# Mutating a nanobody against a SnoaL-like domain protein

The target is a SnoaL-like domain protein from an unclassified Amycolatopsis.

Target sequence: METVAEQFNARINAHDLTGLGRLMSDDHRFVDTGGNVVAGKRACLAAWSEFFVAFPEYRNVVDSVTTEGSRISITGHSICPGHPALEGPARWTAVISADELVAEWHVQQG

Starting nanobody, numbered sequentially rather than by an antibody scheme: QVQLVETGGGLVQPGGSLRLSCTASGFTGKFLFLTWYRQAPGKQRELVAVILIENDETNYTDSVRGRFTISRDNTKNMVYLQMNSLKPEDTAVYYCNVPWTESWGQGTQVTVSS

Computed backbone of the complex, before any changes:
């Protein structure tokens, strides 16, 4: 069955801002590969909105999912035709809140 | 308060060039990417170019691809838009934006006419 982290990734691939918002805790934060943080649900949704406009063909492909306590790790790769700097192996780690929302989405290089 | 300052606009003939600059001030965090938009009279604001801070990946709307280049100064929070081979349809107010802010600058007018 699909974990909440997999559901979150599916909303990214669908460019579904409303669905992403439903899966985010109010204190949601995004952490990029360089450790830069966007804090707050509203700020994160604004960032996703602009990213989807800028890179409409971006998607994440899931290879494996590991759950350890409140952390769900996804290993896979990203595709964005014409933009090789956005492509390649990646790891996404979701921190899950007690009410089954994504409190943190962390992107790491694979 | 985040403030965005666009400079470098002006009046130019078709085929000419301009370089726009964007300075972001008043924010204490990092930004993930910066976007140039433009808005012509009576039209919706449209994306022109984007640059990702993490890896300098860029993208462009089709009408400017190959003519405009977005770049940044890694030592400063400054981003540039080099506009070459300008056409009358490029006439607009140009804005830079950092997506997690809800603030827009005054923009800089670019007018391309013979």

Every structure and binding outcome here is a computational prediction, and none comes from an experiment.

## 1. L32->P and L52->Y

What happens when the binder trades two leucines, with L32->P in CDR1 and L52->Y in CDR2? Predicted binding is far weaker, so the starting design stays. L32 lies against the target's strand residues F30, D32 and V38, and L52 against its F55 and L86. The candidate cannot be placed reliably; proline may distort the loop, or tyrosine may crowd a hydrophobic patch.

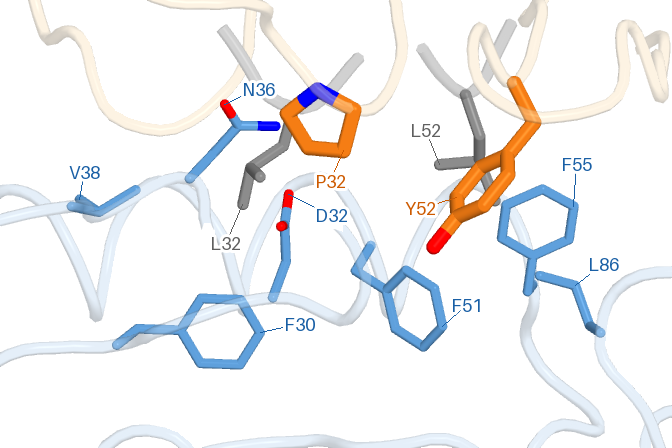
L32->P and L52->Y near target F30, D32, V38, F55 and L86, with old side chains gray, new ones orange and target residues blue. Throughout, dashed lines are the polar contacts of just the one model drawn; the discussion ignores those that don't recur across predictions.

## 2. V50->I and L52->F

How do larger hydrophobic residues fare in CDR2, with V50->I and L52->F? This candidate ranks far lower and is dropped. The original pair covers target A54, F55 and L86, while the replacements yield no dependable pose. Both preserve the nonpolar chemistry, which suggests a problem of size or shape.

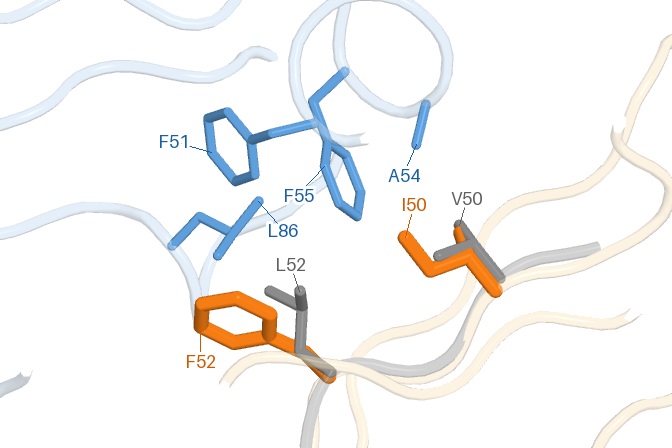
V50->I and L52->F beside target F51, A54, F55 and L86.

## 3. P99->A and W100->Y

What about P99->A and W100->Y in CDR3? The pair is predicted to improve binding and becomes the running best. P99 rests on target E50, which alanine only grazes. The ring at binder position 100 moves from the target's helical A43 to V38 on a strand. A more flexible loop may let the smaller ring settle there, though neither mutation is tested alone.

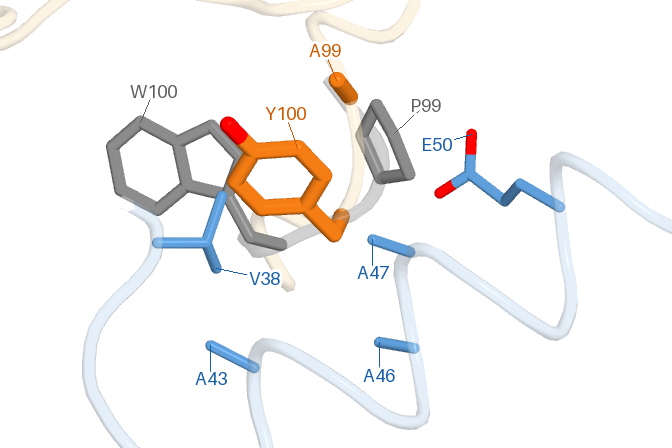
P99->A and W100->Y with target V38, A43 and E50.

## 4. L52->I and E57->Q

Do conservative changes in CDR2, L52->I and E57->Q, matter? They do: the candidate comes out behind in the prediction and is set aside. Isoleucine keeps leucine's contacts with target F55 and L86. Glutamine keeps glutamate's hydrogen bond to target H83 and its packing, and even reaches L86. The contacts do not explain this loss.

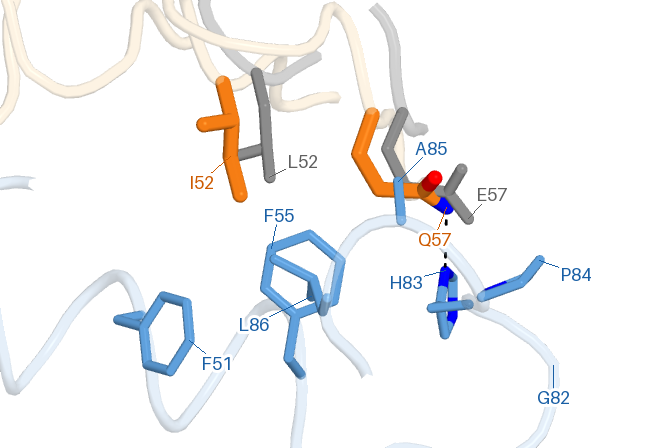
L52->I and E57->Q among target F55, H83, A85 and L86.

## 5. F33->V and T58->R

Where do F33->V in CDR1 and T58->R in CDR2 lead? Predicted binding is weaker, and neither is kept. The F33 ring lies on the target's helical A47 and E50, whereas valine scarcely reaches E50. Binder position 58 stays peripheral either way. Binder L47 and V50 also lose their packing on target A54 and F55, respectively, so a looser fit is a plausible cause.

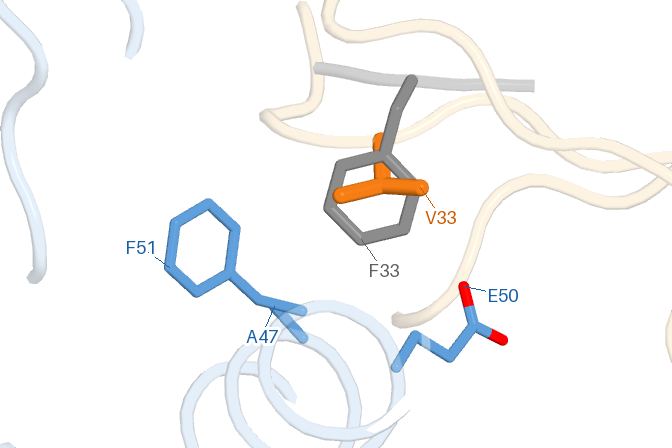
F33->V facing target A47, E50 and F51.

## 6. N59->I and E102->L

Suppose two polar residues turn hydrophobic, through N59->I in CDR2 and E102->L in CDR3? The candidate falls far behind in the prediction and is discarded, with no trustworthy pose. N59 hydrogen-bonds to the backbone of target A54, and E102 forms a salt bridge with target R42. Hydrocarbon side chains can do neither, but this pair cannot tell us which loss matters.

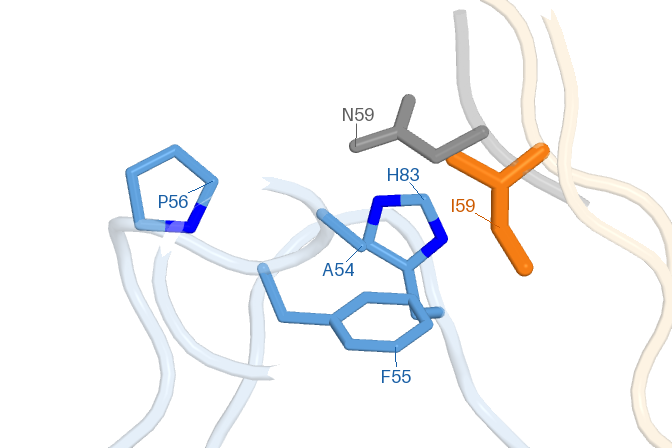
N59->I next to target A54, F55, P56 and H83.

## 7. L52->P and Y100->G

What follows from L52->P in CDR2 and Y100->G in CDR3? They are predicted to impair binding greatly, so the running best stands. Leucine's packing on target F55 and L86 dwindles to a brush with F55, and glycine gives up tyrosine's contact with target V38. Binder F33 also leaves target A47, and binder E54 loses its hydrogen bond to target T33. The smaller residues probably leave the interface underfilled.

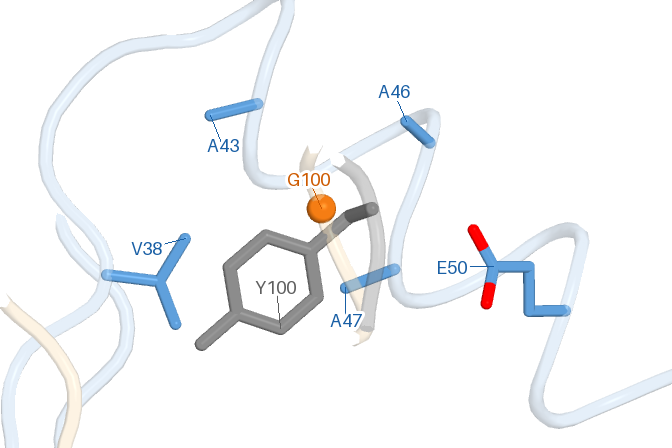
Y100->G with target V38, A43, A46, A47 and E50.

## 8. K30->Q and Y100->Q

How does glutamine do in CDR1 and CDR3, as K30->Q and Y100->Q? Predicted binding is about the same, and the running best is retained. Binder position 30 trades packing on target N36 for a light touch on V37. Q100 rests on target V38 as tyrosine does, so that contact does not appear to require a ring.

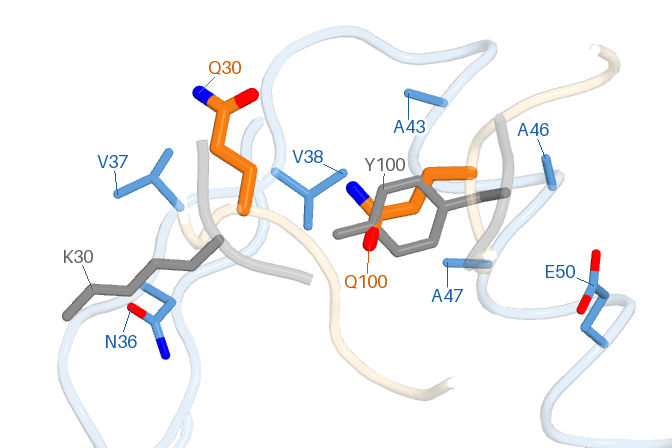
K30->Q and Y100->Q near target N36, V37 and V38.

## 9. A99->E and Y100->W

What if CDR3 takes A99->E while Y100->W restores the tryptophan? The result ranks far lower and is not kept. A99 skims target E50 and Y100 meets target V38, but the candidate has no reliable placement. It differs from the starting design only at position 99, which points to the glutamate, perhaps repelled by target E50.

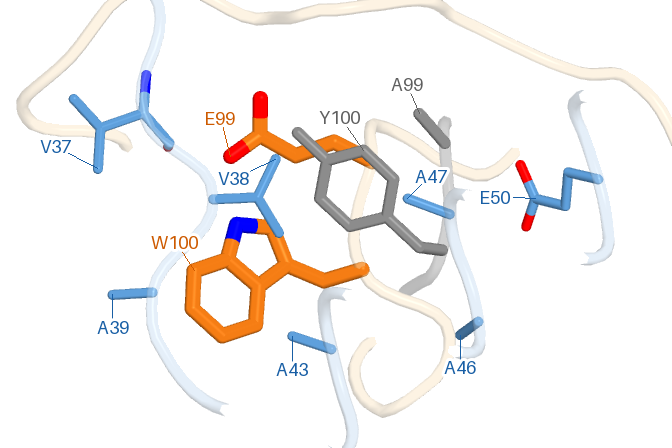
A99->E and Y100->W beside target V38, A43, A47 and E50.

## 10. F33->Y and Y100->L

Which way does the prediction move with F33->Y in CDR1 and Y100->L in CDR3? Predicted binding is far weaker, leaving the running best unchanged. One mutation adds a hydroxyl to the ring lying on target A47 and E50, and the other puts a branched aliphatic group in place of the ring on target V38. With no credible pose, contacts cannot assign the blame.

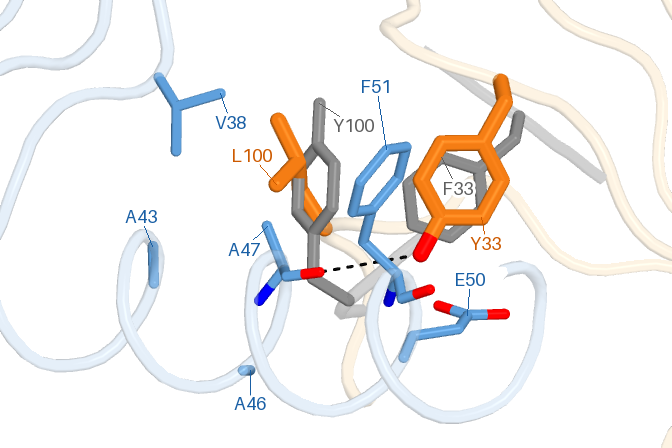
F33->Y and Y100->L with target V38, A47, E50 and F51.

## 11. F33->Y and E54->K

And if F33->Y is paired with a charge reversal in CDR2, E54->K? This candidate ranks far higher and becomes the running best. Y33 hydrogen-bonds to target E50 and lies against both E50 and F55. Binder E54, though bonded to target T33, sits near the like charge of target D32; lysine rests on target A85 instead.

The neighbors shift too: binder Y100 takes over target F30 and D32 from binder L32, and binder K30 swaps packing on target N36 for a backbone hydrogen bond. The hydroxyl's bond and relief from repulsion may both contribute. Tyrosine at 33 is evidently acceptable here, which casts suspicion on Y100->L in the previous candidate.

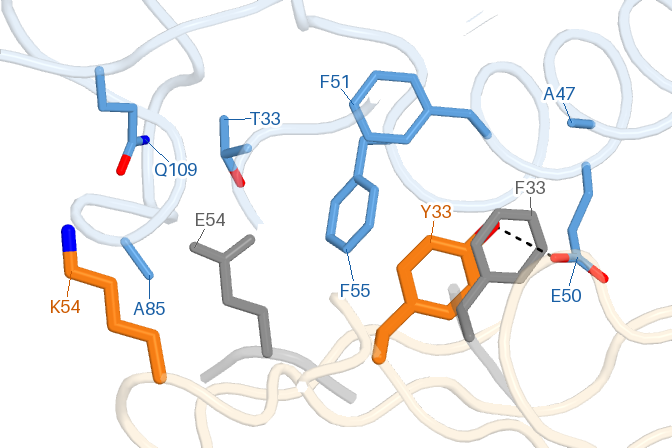
F33->Y and E54->K among target T33, E50, F55 and A85.

## 12. K54->R and Y100->H

What comes of K54->R in CDR2 with Y100->H in CDR3? The pair is predicted to impair binding severely and is dropped. K54 leans on target A85, while Y100 now spans target F30, D32, V38 and A47. Histidine may cover that largely nonpolar surface poorly, or arginine may fit badly, but no dependable pose emerges to decide.

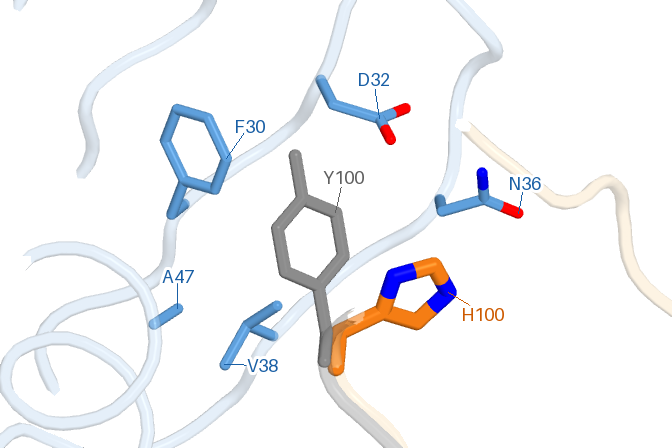
Y100->H laid onto the earlier design's pose, with target F30, D32, N36, V38 and A47.

## 13. Y33->T and E57->D

How do shorter side chains fare, with Y33->T in CDR1 and E57->D in CDR2? They come out far behind in the prediction and are not adopted. Y33 bonds to target E50 and touches F55, while E57 reaches the backbone of target A85. The candidate's placement is uncertain, but either replacement could fall short of those partners.

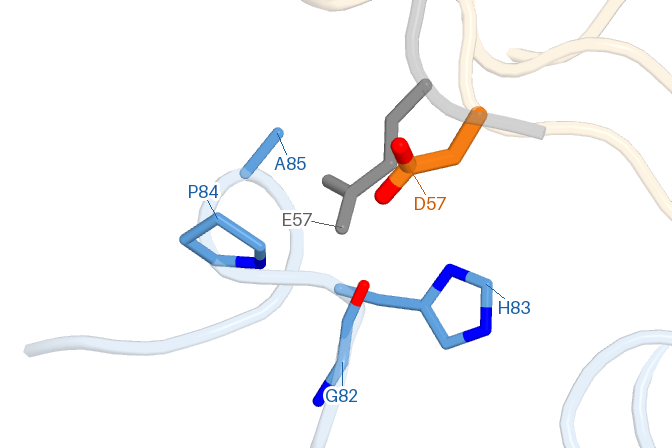
E57->D by target G82, H83, P84 and A85.

## 14. L32->F and E102->G

What is the effect of L32->F in CDR1 and E102->G in CDR3? Predicted binding is much weaker, and the running best holds. Phenylalanine presses on target L86, which leucine hardly reaches, while glycine loses the salt bridge to target R42 and makes no lasting contact. The lost bridge, a floppier CDR3 or the bulkier ring could each be responsible.

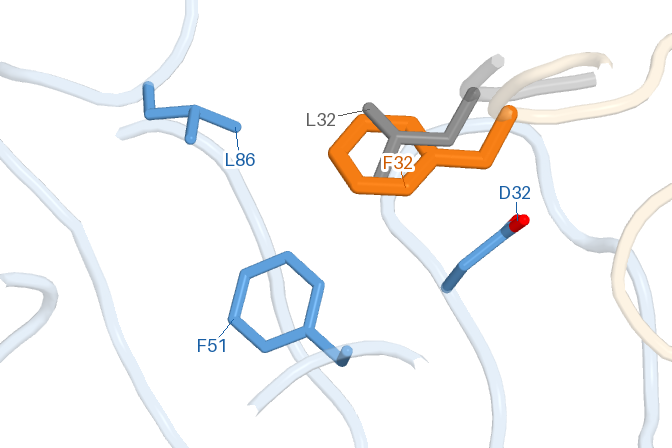
L32->F near target D32, F51 and L86.

## 15. K54->A and E102->L

What if two charges go, through K54->A in CDR2 and E102->L in CDR3? The candidate ranks about level and does not replace the running best. Packing on target A85 fades to a graze, and the bridge to target R42 gives way to faint contact with A46. That bridge therefore looks dispensable here, suggesting that N59->I is the costlier mutation in candidate 6 and that lost charge alone does not explain candidate 14.

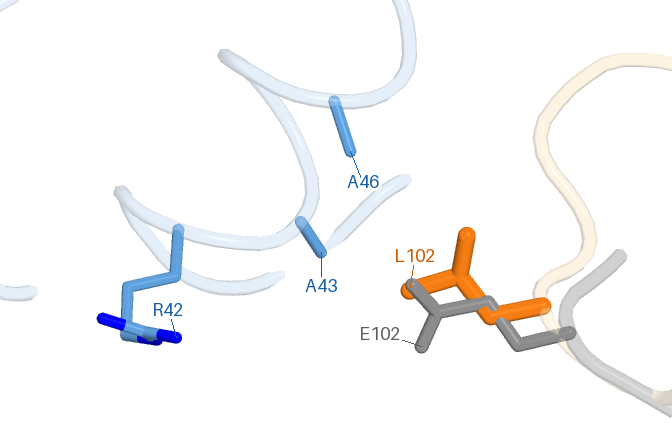
E102->L alongside target R42, A43 and A46.

## 16. Y33->S and N59->S

How does serine serve in CDR1 and CDR2, as Y33->S and N59->S? This candidate ranks far lower and is discarded, with no convincing pose. Y33 bonds to target E50 and lies on F55, and N59 bonds to the backbone of target A54. Serine can form hydrogen bonds too, but probably lacks the reach for these.

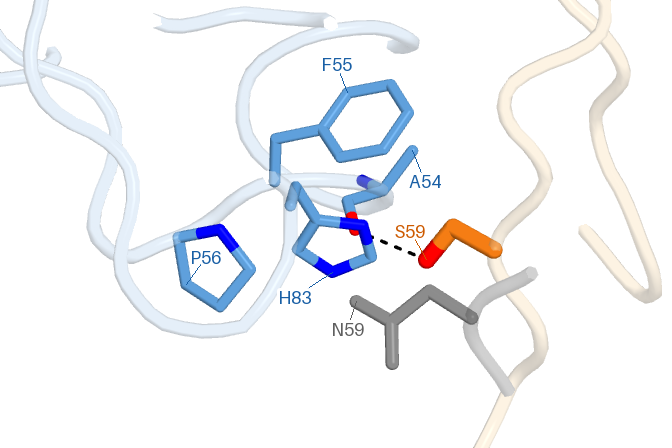
N59->S with target A54, F55, P56 and H83.

## 17. N55->D and E57->S

What happens when a negative charge moves along CDR2, with N55->D and E57->S? Predicted binding is stronger, and both mutations are kept. N55 only skims target P84 and A85, whereas D55 settles on A85 and takes over the backbone hydrogen bond from E57. Serine gives up target P84 but bonds to H83. Binder L52 gains packing on that histidine as N59 loses it, and Y100 gains a hydrogen bond to target D32. Together, the short polar residues seem to match this target loop better.

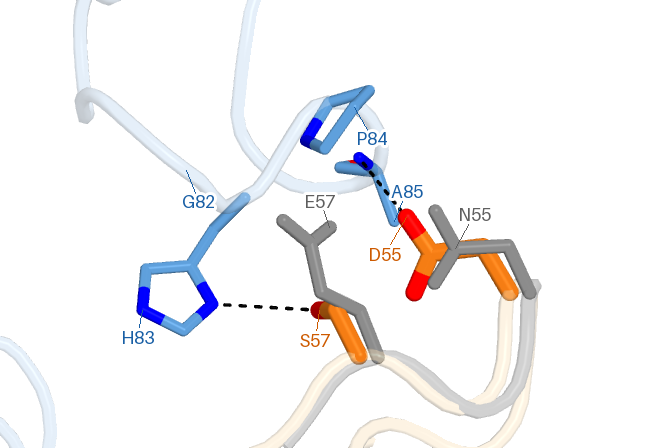
N55->D and E57->S against target G82, H83, P84 and A85.

## What this target wants from a binder

The best design overall is candidate 17, carrying F33->Y, E54->K, N55->D, E57->S, P99->A and W100->Y. It ranks far higher than the start, and its interface is predicted with confidence.

Final sequence: QVQLVETGGGLVQPGGSLRLSCTASGFTGKFLYLTWYRQAPGKQRELVAVILIKDDSTNYTDSVRGRFTISRDNTKNMVYLQMNSLKPEDTAVYYCNVAYTESWGQGTQVTVSS

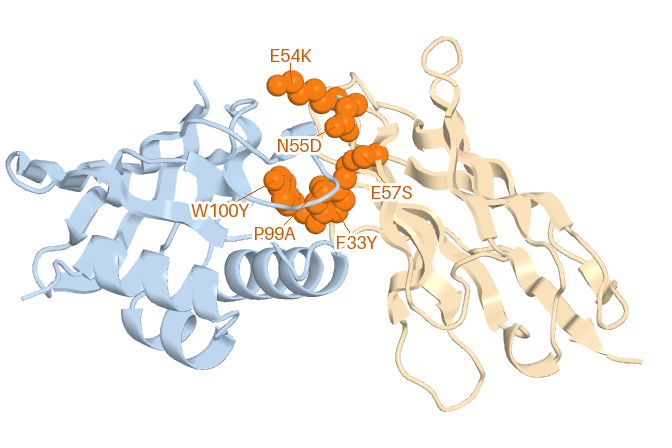
The whole final complex, with the target pale blue, the binder pale orange and side chains that differ from the start as orange spheres.

The predictions favor two tyrosines that combine packing with a hydrogen bond. Binder Y33 meets target E50 and F55, while Y100 covers target F30, N36, V38 and A47 and bonds to D32. Glutamine is tolerated at 100 in an earlier background.

They also favor moderately sized aliphatic residues, binder L47, V50 and L52, over target V53, A54, F55 and L86. Polar groups surround this patch: the binder's framework Y37 bonds to target E50, N59 to the backbone of target A54, and the short D55 and S57 to the target's H83 to A85 loop. The charges on binder K54 and E102 appear optional.

The predictions disfavor replacing binder L52 or N59, shrinking position 33, and introducing proline or glycine at the contact positions tried. Acidic residues at binder positions 54 and 99, near target D32 and E50, also look unfavorable. Because the mutations come in pairs, most of these preferences remain inferences about the individual residues.